The target was the oxidoreductase molybdopterin-binding domain-containing protein of an Acetobacteraceae bacterium, possibly a single domain of it.

Target sequence: MRRFAAPALLAAGLLLGAGPAPAPDTALVIEDGPQHELRVTAADLGRLPQTEESVSFESMHGRTTATYSGVKLWTLLEQAGGLATMPRDRVGKVLMATGRDGYTAALALAELDPEFEGKKVLIANTADGRPMADGGLRLVVPGDQRGGRSVHDLVRIVVR

Starting minibinder sequence: SLVSRDDWDRLDSAMDRGDLEAMGEIASGLSEEAAEEVLRPAAKVMPPSEFREFKRALREARRRR

Here is the predicted structure of the unmutated complex.
Amino acid sequence: MRRFAAPALLAAGLLLGAGPAPAPDTALVIEDGPQHELRVTAADLGRLPQTEESVSFESMHGRTTATYSGVKLWTLLEQAGGLATMPRDRVGKVLMATGRDGYTAALALAELDPEFEGKKVLIANTADGRPMADGGLRLVVPGDQRGGRSVHDLVRIVVR
Amino acid sequence: SLVSRDDWDRLDSAMDRGDLEAMGEIASGLSEEAAEEVLRPAAKVMPPSEFREFKRALREARRRR
Repeated sequence: MRRFAAPALLAAGLLLGAGPAPAPDTALVIEDGPQHELRVTAADLGRLPQTEESVSFESMHGRTTATYSGVKLWTLLEQAGGLATMPRDRVGKVLMATGRDGYTAALALAELDPEFEGKKVLIANTADGRPMADGGLRLVVPGDQRGGRSVHDLVRIVVR
Repeated sequence: SLVSRDDWDRLDSAMDRGDLEAMGEIASGLSEEAAEEVLRPAAKVMPPSEFREFKRALREARRRR
């Protein structure tokens, strides 16, 4: 129901019990319980407010820095519609961010929550002024010393 | 550098995840010259057993190309 329920795909999916397939241009799926799914395209991300973050982390060849731009993950969580109204009901939630290869990193929701840490975690499509080389999305976690939570080719986020 | 920023990002991410097979696969796509730019710092920062596994994965990935 939220964005991109493709009517043509629904018609093709009228085989027994089939739901709508993701649109071919879906870049990211956010799931916040069974009632709150958000499917976004690259074009959708381009229409939302852009945020820029310069992040620095330890790498095998020294400290590296890059400037990313994209959409705040908090903005997308708000659009998905599953965020509890009271901060006390959000503080125990965890995000599982998964890349196309299945690699998954965890964040506490409170890391992003403006009522708590308020870290500007990004869904980035641009690094140092250029699109990502593979055209994919990158999870950008400001403040981490190492890059292990900065998921490449991000495709899915699940709030648990 | 003969290694692109994106390839460095992918290599660093794989190392941080402990995915030595992915490191080998990524490095196998580099020229021999570019791969040496990776191997030199990797030898200095990785535990010896992990560096040996990385090199093994690299050799294996090269054979498959």

All structures and changes in binding described here were predicted by computation, and none was measured.

## Variant 1: D16E+R17H

D16E+R17H, in the binder's first helix, was computed to be neutral against the starting design, which remained the baseline. Glu16 kept the salt bridge that Asp16 had made with target Arg146, but lost the hydrogen bond to the Gly147 backbone and lay against Gly148. His17 still rested on target Tyr103 but lacked arginine's salt bridge to Asp101. Either these lost bonds mattered little, or gains such as a new contact between binder Met23 and target Met60 offset them.

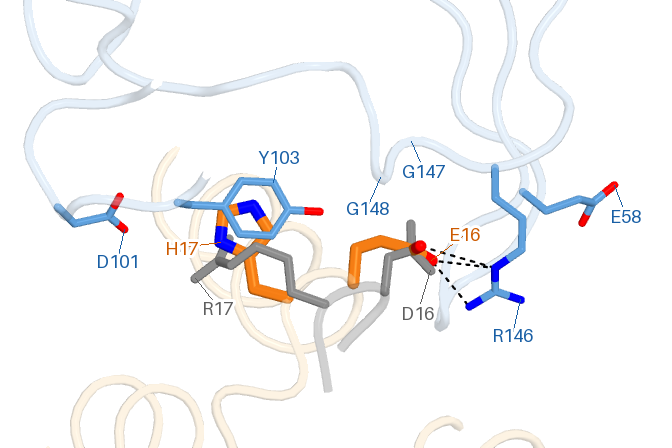
D16E+R17H beside target Glu58, Asp101, Tyr103, Arg146, Gly147 and Gly148, with old side chains in gray, new ones in orange and target residues in blue. These views use one predicted model apiece and draw its polar contacts as dashes; the discussion ignores those that don't recur across predictions.

## Variant 2: D16F+P41G

D16F+P41G made the design more likely to bind, by the model, and became the baseline. Phe16 gave up aspartate's salt bridge and hydrogen bond to lie across the target loop of Arg146, Gly147 and Gly148. Glycines leave their backbone exposed and arginine offers a long, flat flank, so this surface plausibly suited an aromatic ring. In helix 3, Pro41 had rested on target His61, whereas Gly41 only grazed Met60. The share of each edit in the gain was unknown.

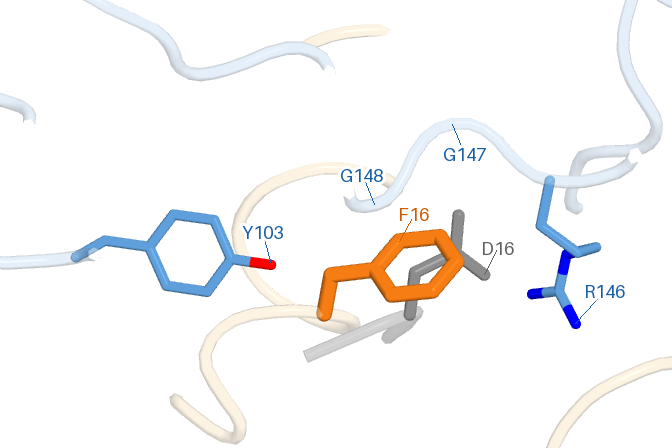
D16F with target Tyr103, Arg146, Gly147 and Gly148.

## Variant 3: M15E

The single edit M15E was computed to be favorable and was carried forward. Like the methionine before it, Glu15 in helix 1 lay against target Met60, but it also formed a salt bridge with Arg146. The likely advantage was that this arginine regained an acidic partner while Phe16 stayed in place. Nearby, binder Asp12 exchanged its hydrogen bond to the target's Met60 backbone for one to His61.

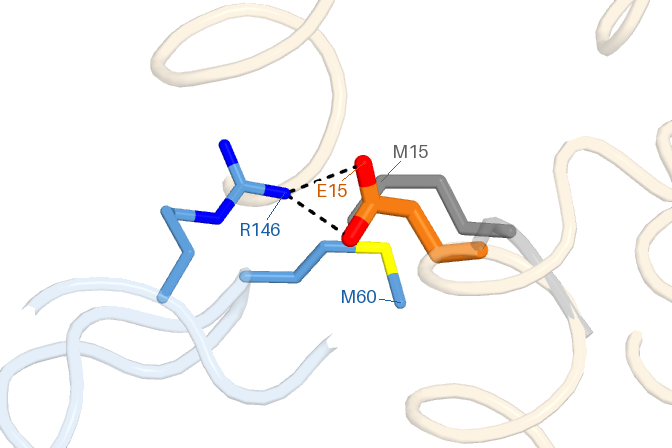
M15E with target Met60 and Arg146.

## Variant 4: S13D

With S13D, binding became more likely by the model, and the baseline advanced. Serine and aspartate at this helix 1 position both touched target His152, while binder Phe16 shifted toward target Ser59 and Arg146. Added negative charge may have suited the nearby target arginines, but Asp13 formed no salt bridge, and the contacts did not clearly explain the gain.

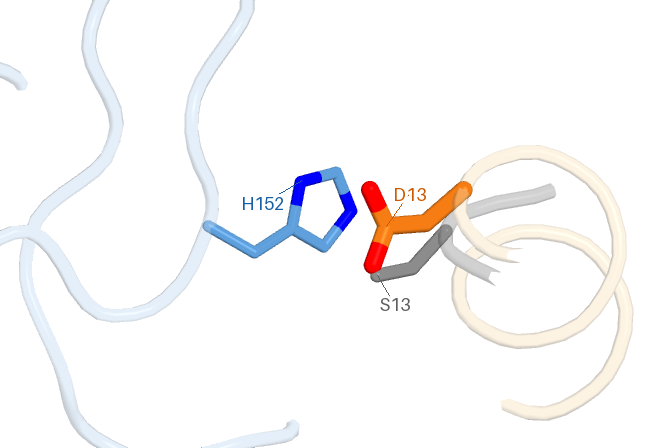
S13D with target His152.

## Variant 5: M23L+R62L

M23L+R62L was also computed to be favorable, and both edits entered the baseline. In helix 2, Met23 had packed against target Met60, which the shorter Leu23 only brushed. Position 62 in helix 4 had no lasting contact with the target as either residue. The interface offered no explanation, although an effect on the binder's own fold was possible.

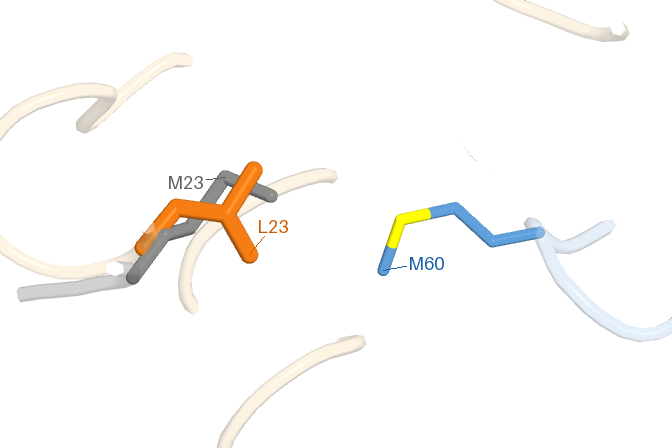
M23L with target Met60.

## Variant 6: R5Q+R17W

R5Q+R17W was far less likely to bind, by the model, and was discarded. The two arginines, toward opposite ends of helix 1, had formed salt bridges to the target, Arg5 with Asp128 and Arg17 with Asp101. The variant could not be placed reliably, so its contacts were unknown. Since the Asp101 bridge had been lost without net cost in variant 1, the bulk of tryptophan or the loss of both bridges together was a more plausible cause.

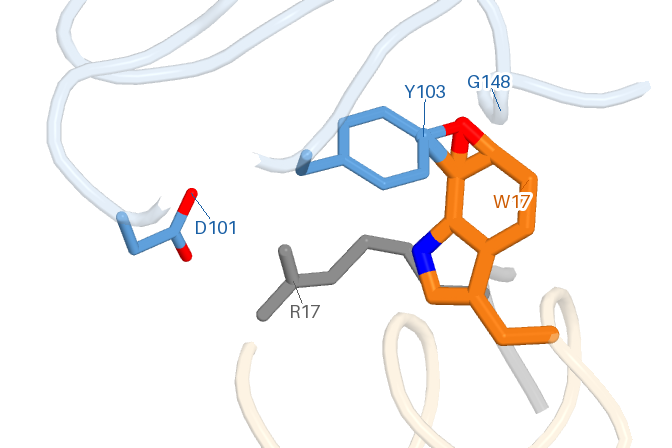
R17W with target Asp101, Tyr103 and Gly148.

## Variant 7: A42R

A42R was computed to be strongly unfavorable, leaving the baseline unchanged. Ala42 in helix 3 had been just within reach of target Met60, and with arginine no dependable binding arrangement emerged. A long, charged side chain probably fitted poorly beside that methionine, and it may also have been repelled by target Arg146.

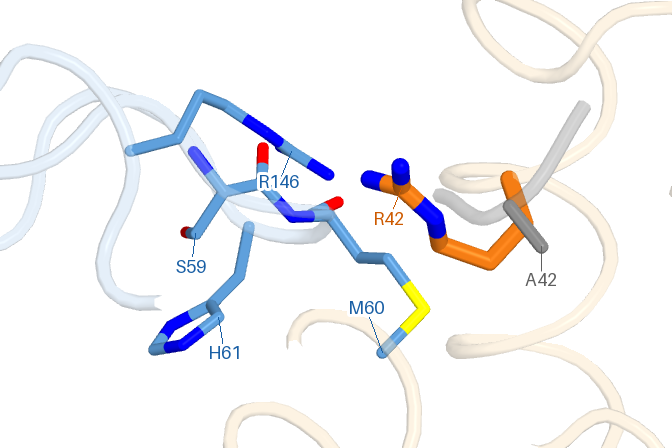
A42R, laid onto the earlier design's pose, with target Ser59, Met60, His61 and Arg146.

## Variant 8: D6K+G41F

By the model, D6K+G41F made binding much less likely, and it was not kept. Lys6 touched target Ala133 as Asp6 had, but reversed the charge near target Arg130. Phe41 pressed on target Met60 and His61, where glycine had left room, and binder Asp9 lost its hydrogen bond to target His152. Repulsion, crowding or both could have been responsible.

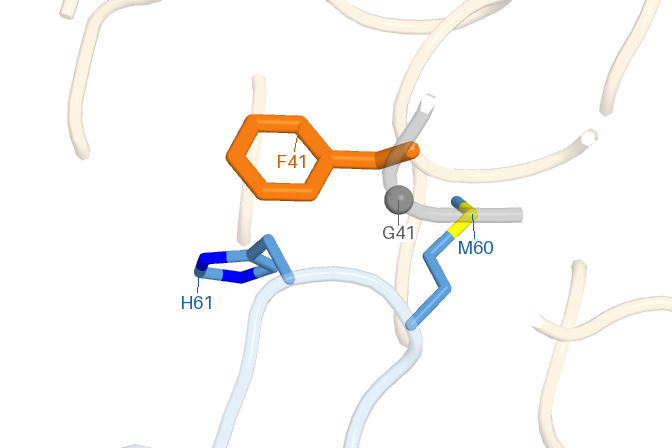
G41F with target Met60 and His61.

## Variant 9: D12E

The conservative edit D12E carried a large computed penalty and was dropped. Asp12, in the middle of helix 1, had hydrogen-bonded to target His61. The longer glutamate bonded to target Ser59 and Thr64 instead, and binder Asp9 came close to the similarly charged target Asp134. Because only one methylene group had been added, the result suggested that reach mattered here, and that the right charge was not enough.

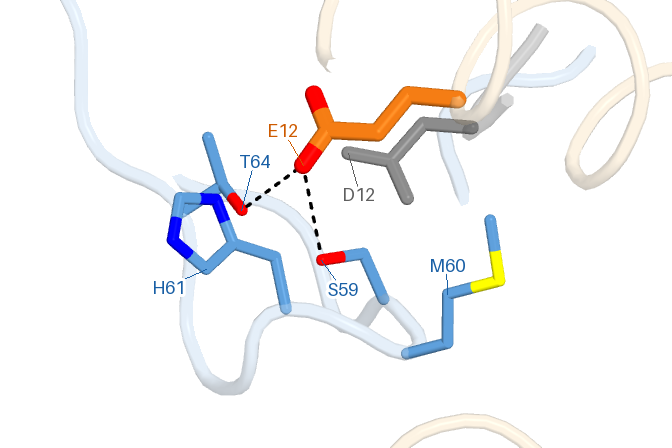
D12E with target Ser59, Met60, His61 and Thr64.

## Variant 10: L2E+R5D

L2E+R5D left the design about as likely to bind, by the model, and the baseline was retained. Position 2, in the N-terminal loop, made no sustained target contact before or after. Arg5 had bridged to target Asp128 while sitting close to the positive Arg130, whereas Asp5 engaged neither. Attraction and repulsion may have roughly cancelled at this site. That tolerance cast more suspicion on R17W in variant 6, without proving it responsible.

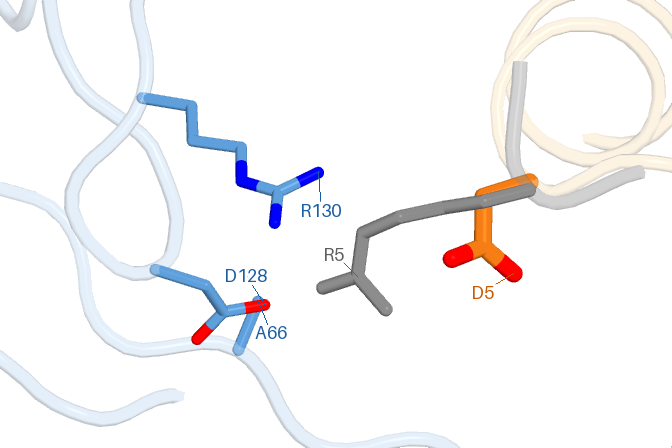
R5D with target Ala66, Asp128 and Arg130.

## Variant 11: F16K

F16K was computed to be highly unfavorable and was rejected. In the baseline, the Phe16 ring lay against target Phe57, Ser59, Arg146 and Gly147, while the lysine variant had no trustworthy position on the target. Aspartate, glutamate and phenylalanine had all been accommodated here, so the likeliest problem was a positive charge beside Arg146, compounded by the loss of the ring.

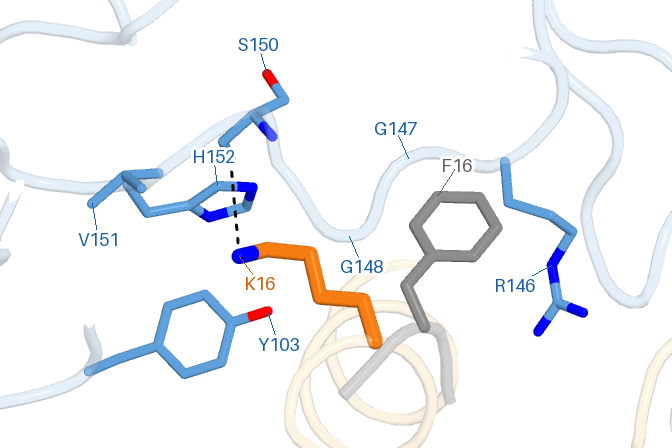
F16K with target Tyr103, Arg146, Gly147, Gly148, Ser150, Val151 and His152.

## Variant 12: D9F+G41A

The model rated D9F+G41A far less likely to bind, so the baseline stood. Asp9 in helix 1 had made a salt bridge with target Arg138 and a hydrogen bond with His152. Phe9 could make neither and lay against target Tyr68 and Arg138, while binder Asp13 took over the bridge. Ala41 added contact with target Met60. The lost polar bonds were a plausible cause, but the alanine could not be excluded.

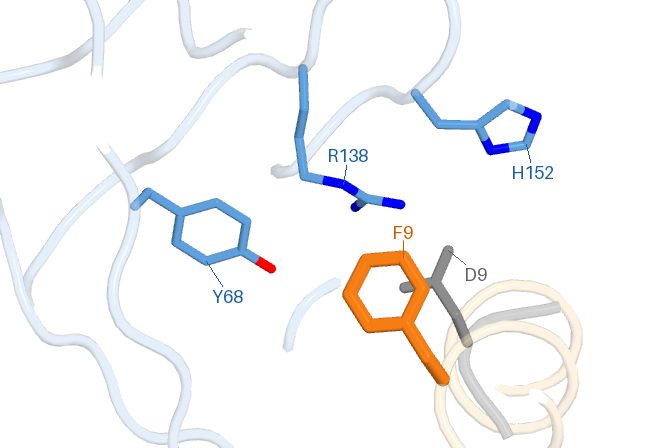
D9F with target Tyr68, Arg138 and His152.

## Variant 13: D12E+L23N

D12E+L23N was computed to be very unfavorable and was set aside. Glu12 again failed to keep the hydrogen bond to target His61, this time only skimming the target around Ser59 and Arg146. Binder Asp9 also lost its bonds to target Arg138 and His152. Asn23, like leucine, made marginal contact with target Met60. D12E alone had already been very costly, so little could be concluded about the asparagine.

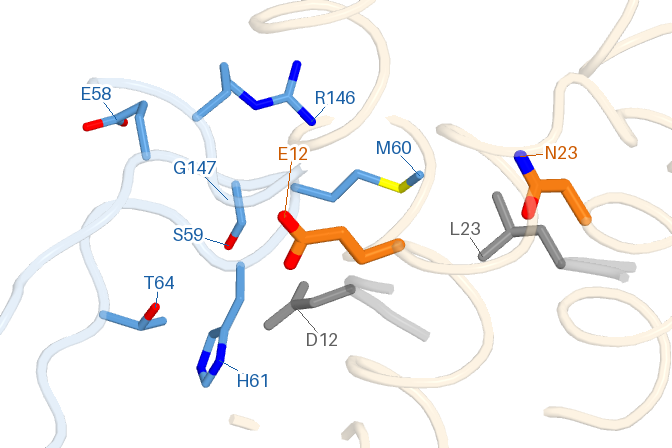
D12E+L23N with target Glu58, Ser59, Met60, His61, Thr64, Arg146 and Gly147.

## Variant 14: D9Y+A42L

For D9Y+A42L, binding was again much less likely by the model, and neither edit was adopted. Tyr9 hydrogen-bonded to target Arg138, but lacked aspartate's charge and its bond to His152. Leu42 made fuller contact with target Met60 than alanine had. The result fitted a preference for an acid at position 9, a small residue at position 42, or both.

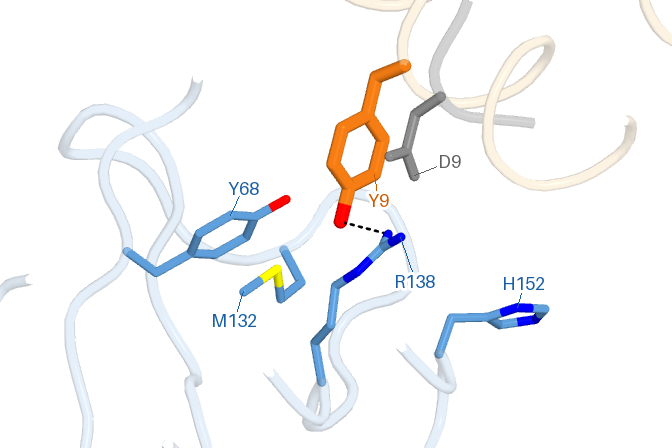
D9Y with target Tyr68, Met132, Arg138 and His152.

## Variant 15: G24A+E53A

G24A+E53A was computed to be favorable and became the new baseline. Neither position 24 in helix 2 nor position 53 in helix 4 held a persistent contact with the target, before or after. Alanine favors helices far more than glycine does, so the binder's fold may have been steadied, but the contacts could not account for the gain or assign it to either edit.

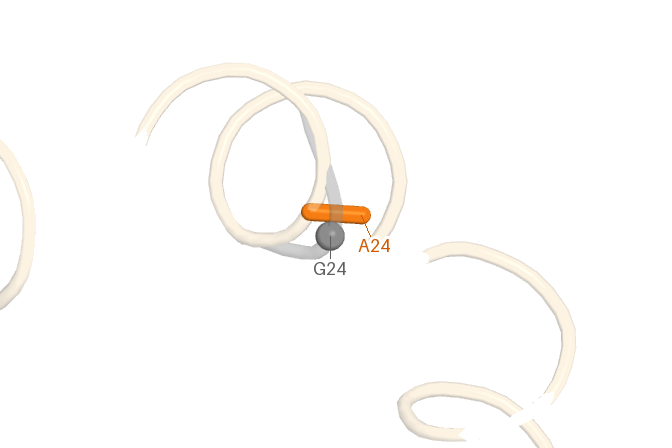
G24A, with no target residue close enough to be drawn.

## Variant 16: G41A+V45T

G41A+V45T, both in helix 3, made the design far less likely to bind, by the model, and was not retained. Ala41 moved into closer contact with target Met60, and Thr45 presented a hydroxyl group to the methionine where valine had been wholly nonpolar. Binder Leu23 lost contact with target Met60, and binder Asp9 lost its hydrogen bond to target His152. Every enlargement of Gly41 had accompanied a large decline, which suggested limited room, although none had been tested alone.

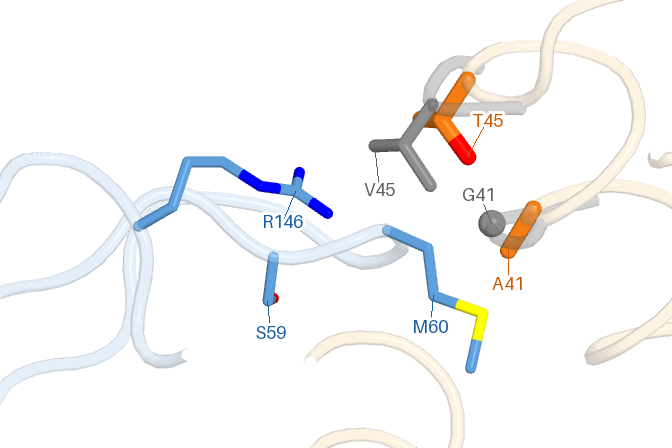
G41A+V45T with target Ser59, Met60 and Arg146.

## Variant 17: W8Q+E15M

W8Q+E15M was computed to be severely unfavorable and was discarded. In helix 1, Trp8 had covered target Met60 and His61, and Glu15 had bridged to Arg146. Without them, no reliable complex was predicted. E15M reversed a favorable edit, but earlier designs with Met15 had still been placed on the target, so losing tryptophan's broad surface was probably the greater harm.

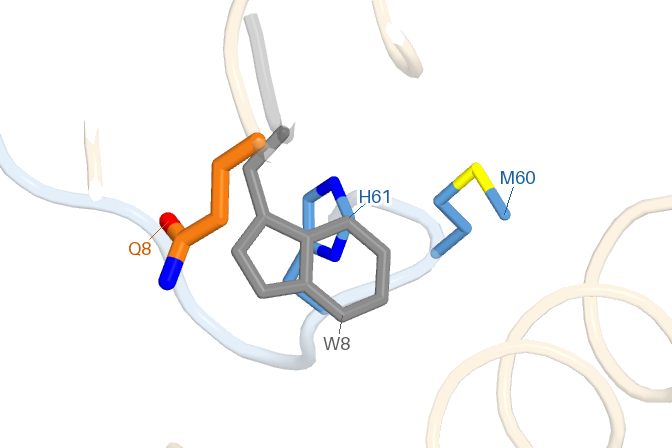
W8Q with target Met60 and His61.

## The best design and the target's preferences

The best design overall was variant 15, which carried S13D+M15E+D16F+M23L+G24A+P41G+E53A+R62L. It was far more likely to bind than the starting design, by the model, and its interface was predicted with confidence.

Final sequence: SLVSRDDWDRLDDAEFRGDLEALAEIASGLSEEAAEEVLRGAAKVMPPSEFRAFKRALREALRRR

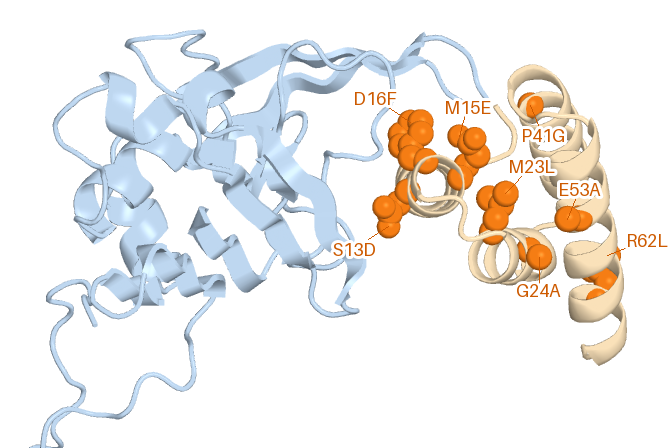
The whole final complex, with the target in pale blue, the binder in pale orange and side chains that differ from the start as orange spheres.

The predictions favored an interface carried by helix 1, with acids facing the target's basic residues: Asp9 at Arg138 and His152, Asp12 at His61, Asp13 beside His152, and Glu15 at Arg146. Binder Asp6 and Arg17 added salt bridges to target Arg130 and Asp101, though their individual worth was not established, and binder Arg5 appeared replaceable. The favored nonpolar contacts were an aromatic ring at position 16 against the target's Arg146 loop and Phe57, and binder Trp8, Leu23 and Val45 around target Met60.

The clearest things to avoid, by the predictions, were lengthening Asp12 to glutamate and placing lysine at position 16 or arginine at position 42. Evidence from paired edits also argued against aromatic residues at position 9, lysine at 6, tryptophan at 17, the loss of Trp8, and larger residues in place of Gly41 and Ala42.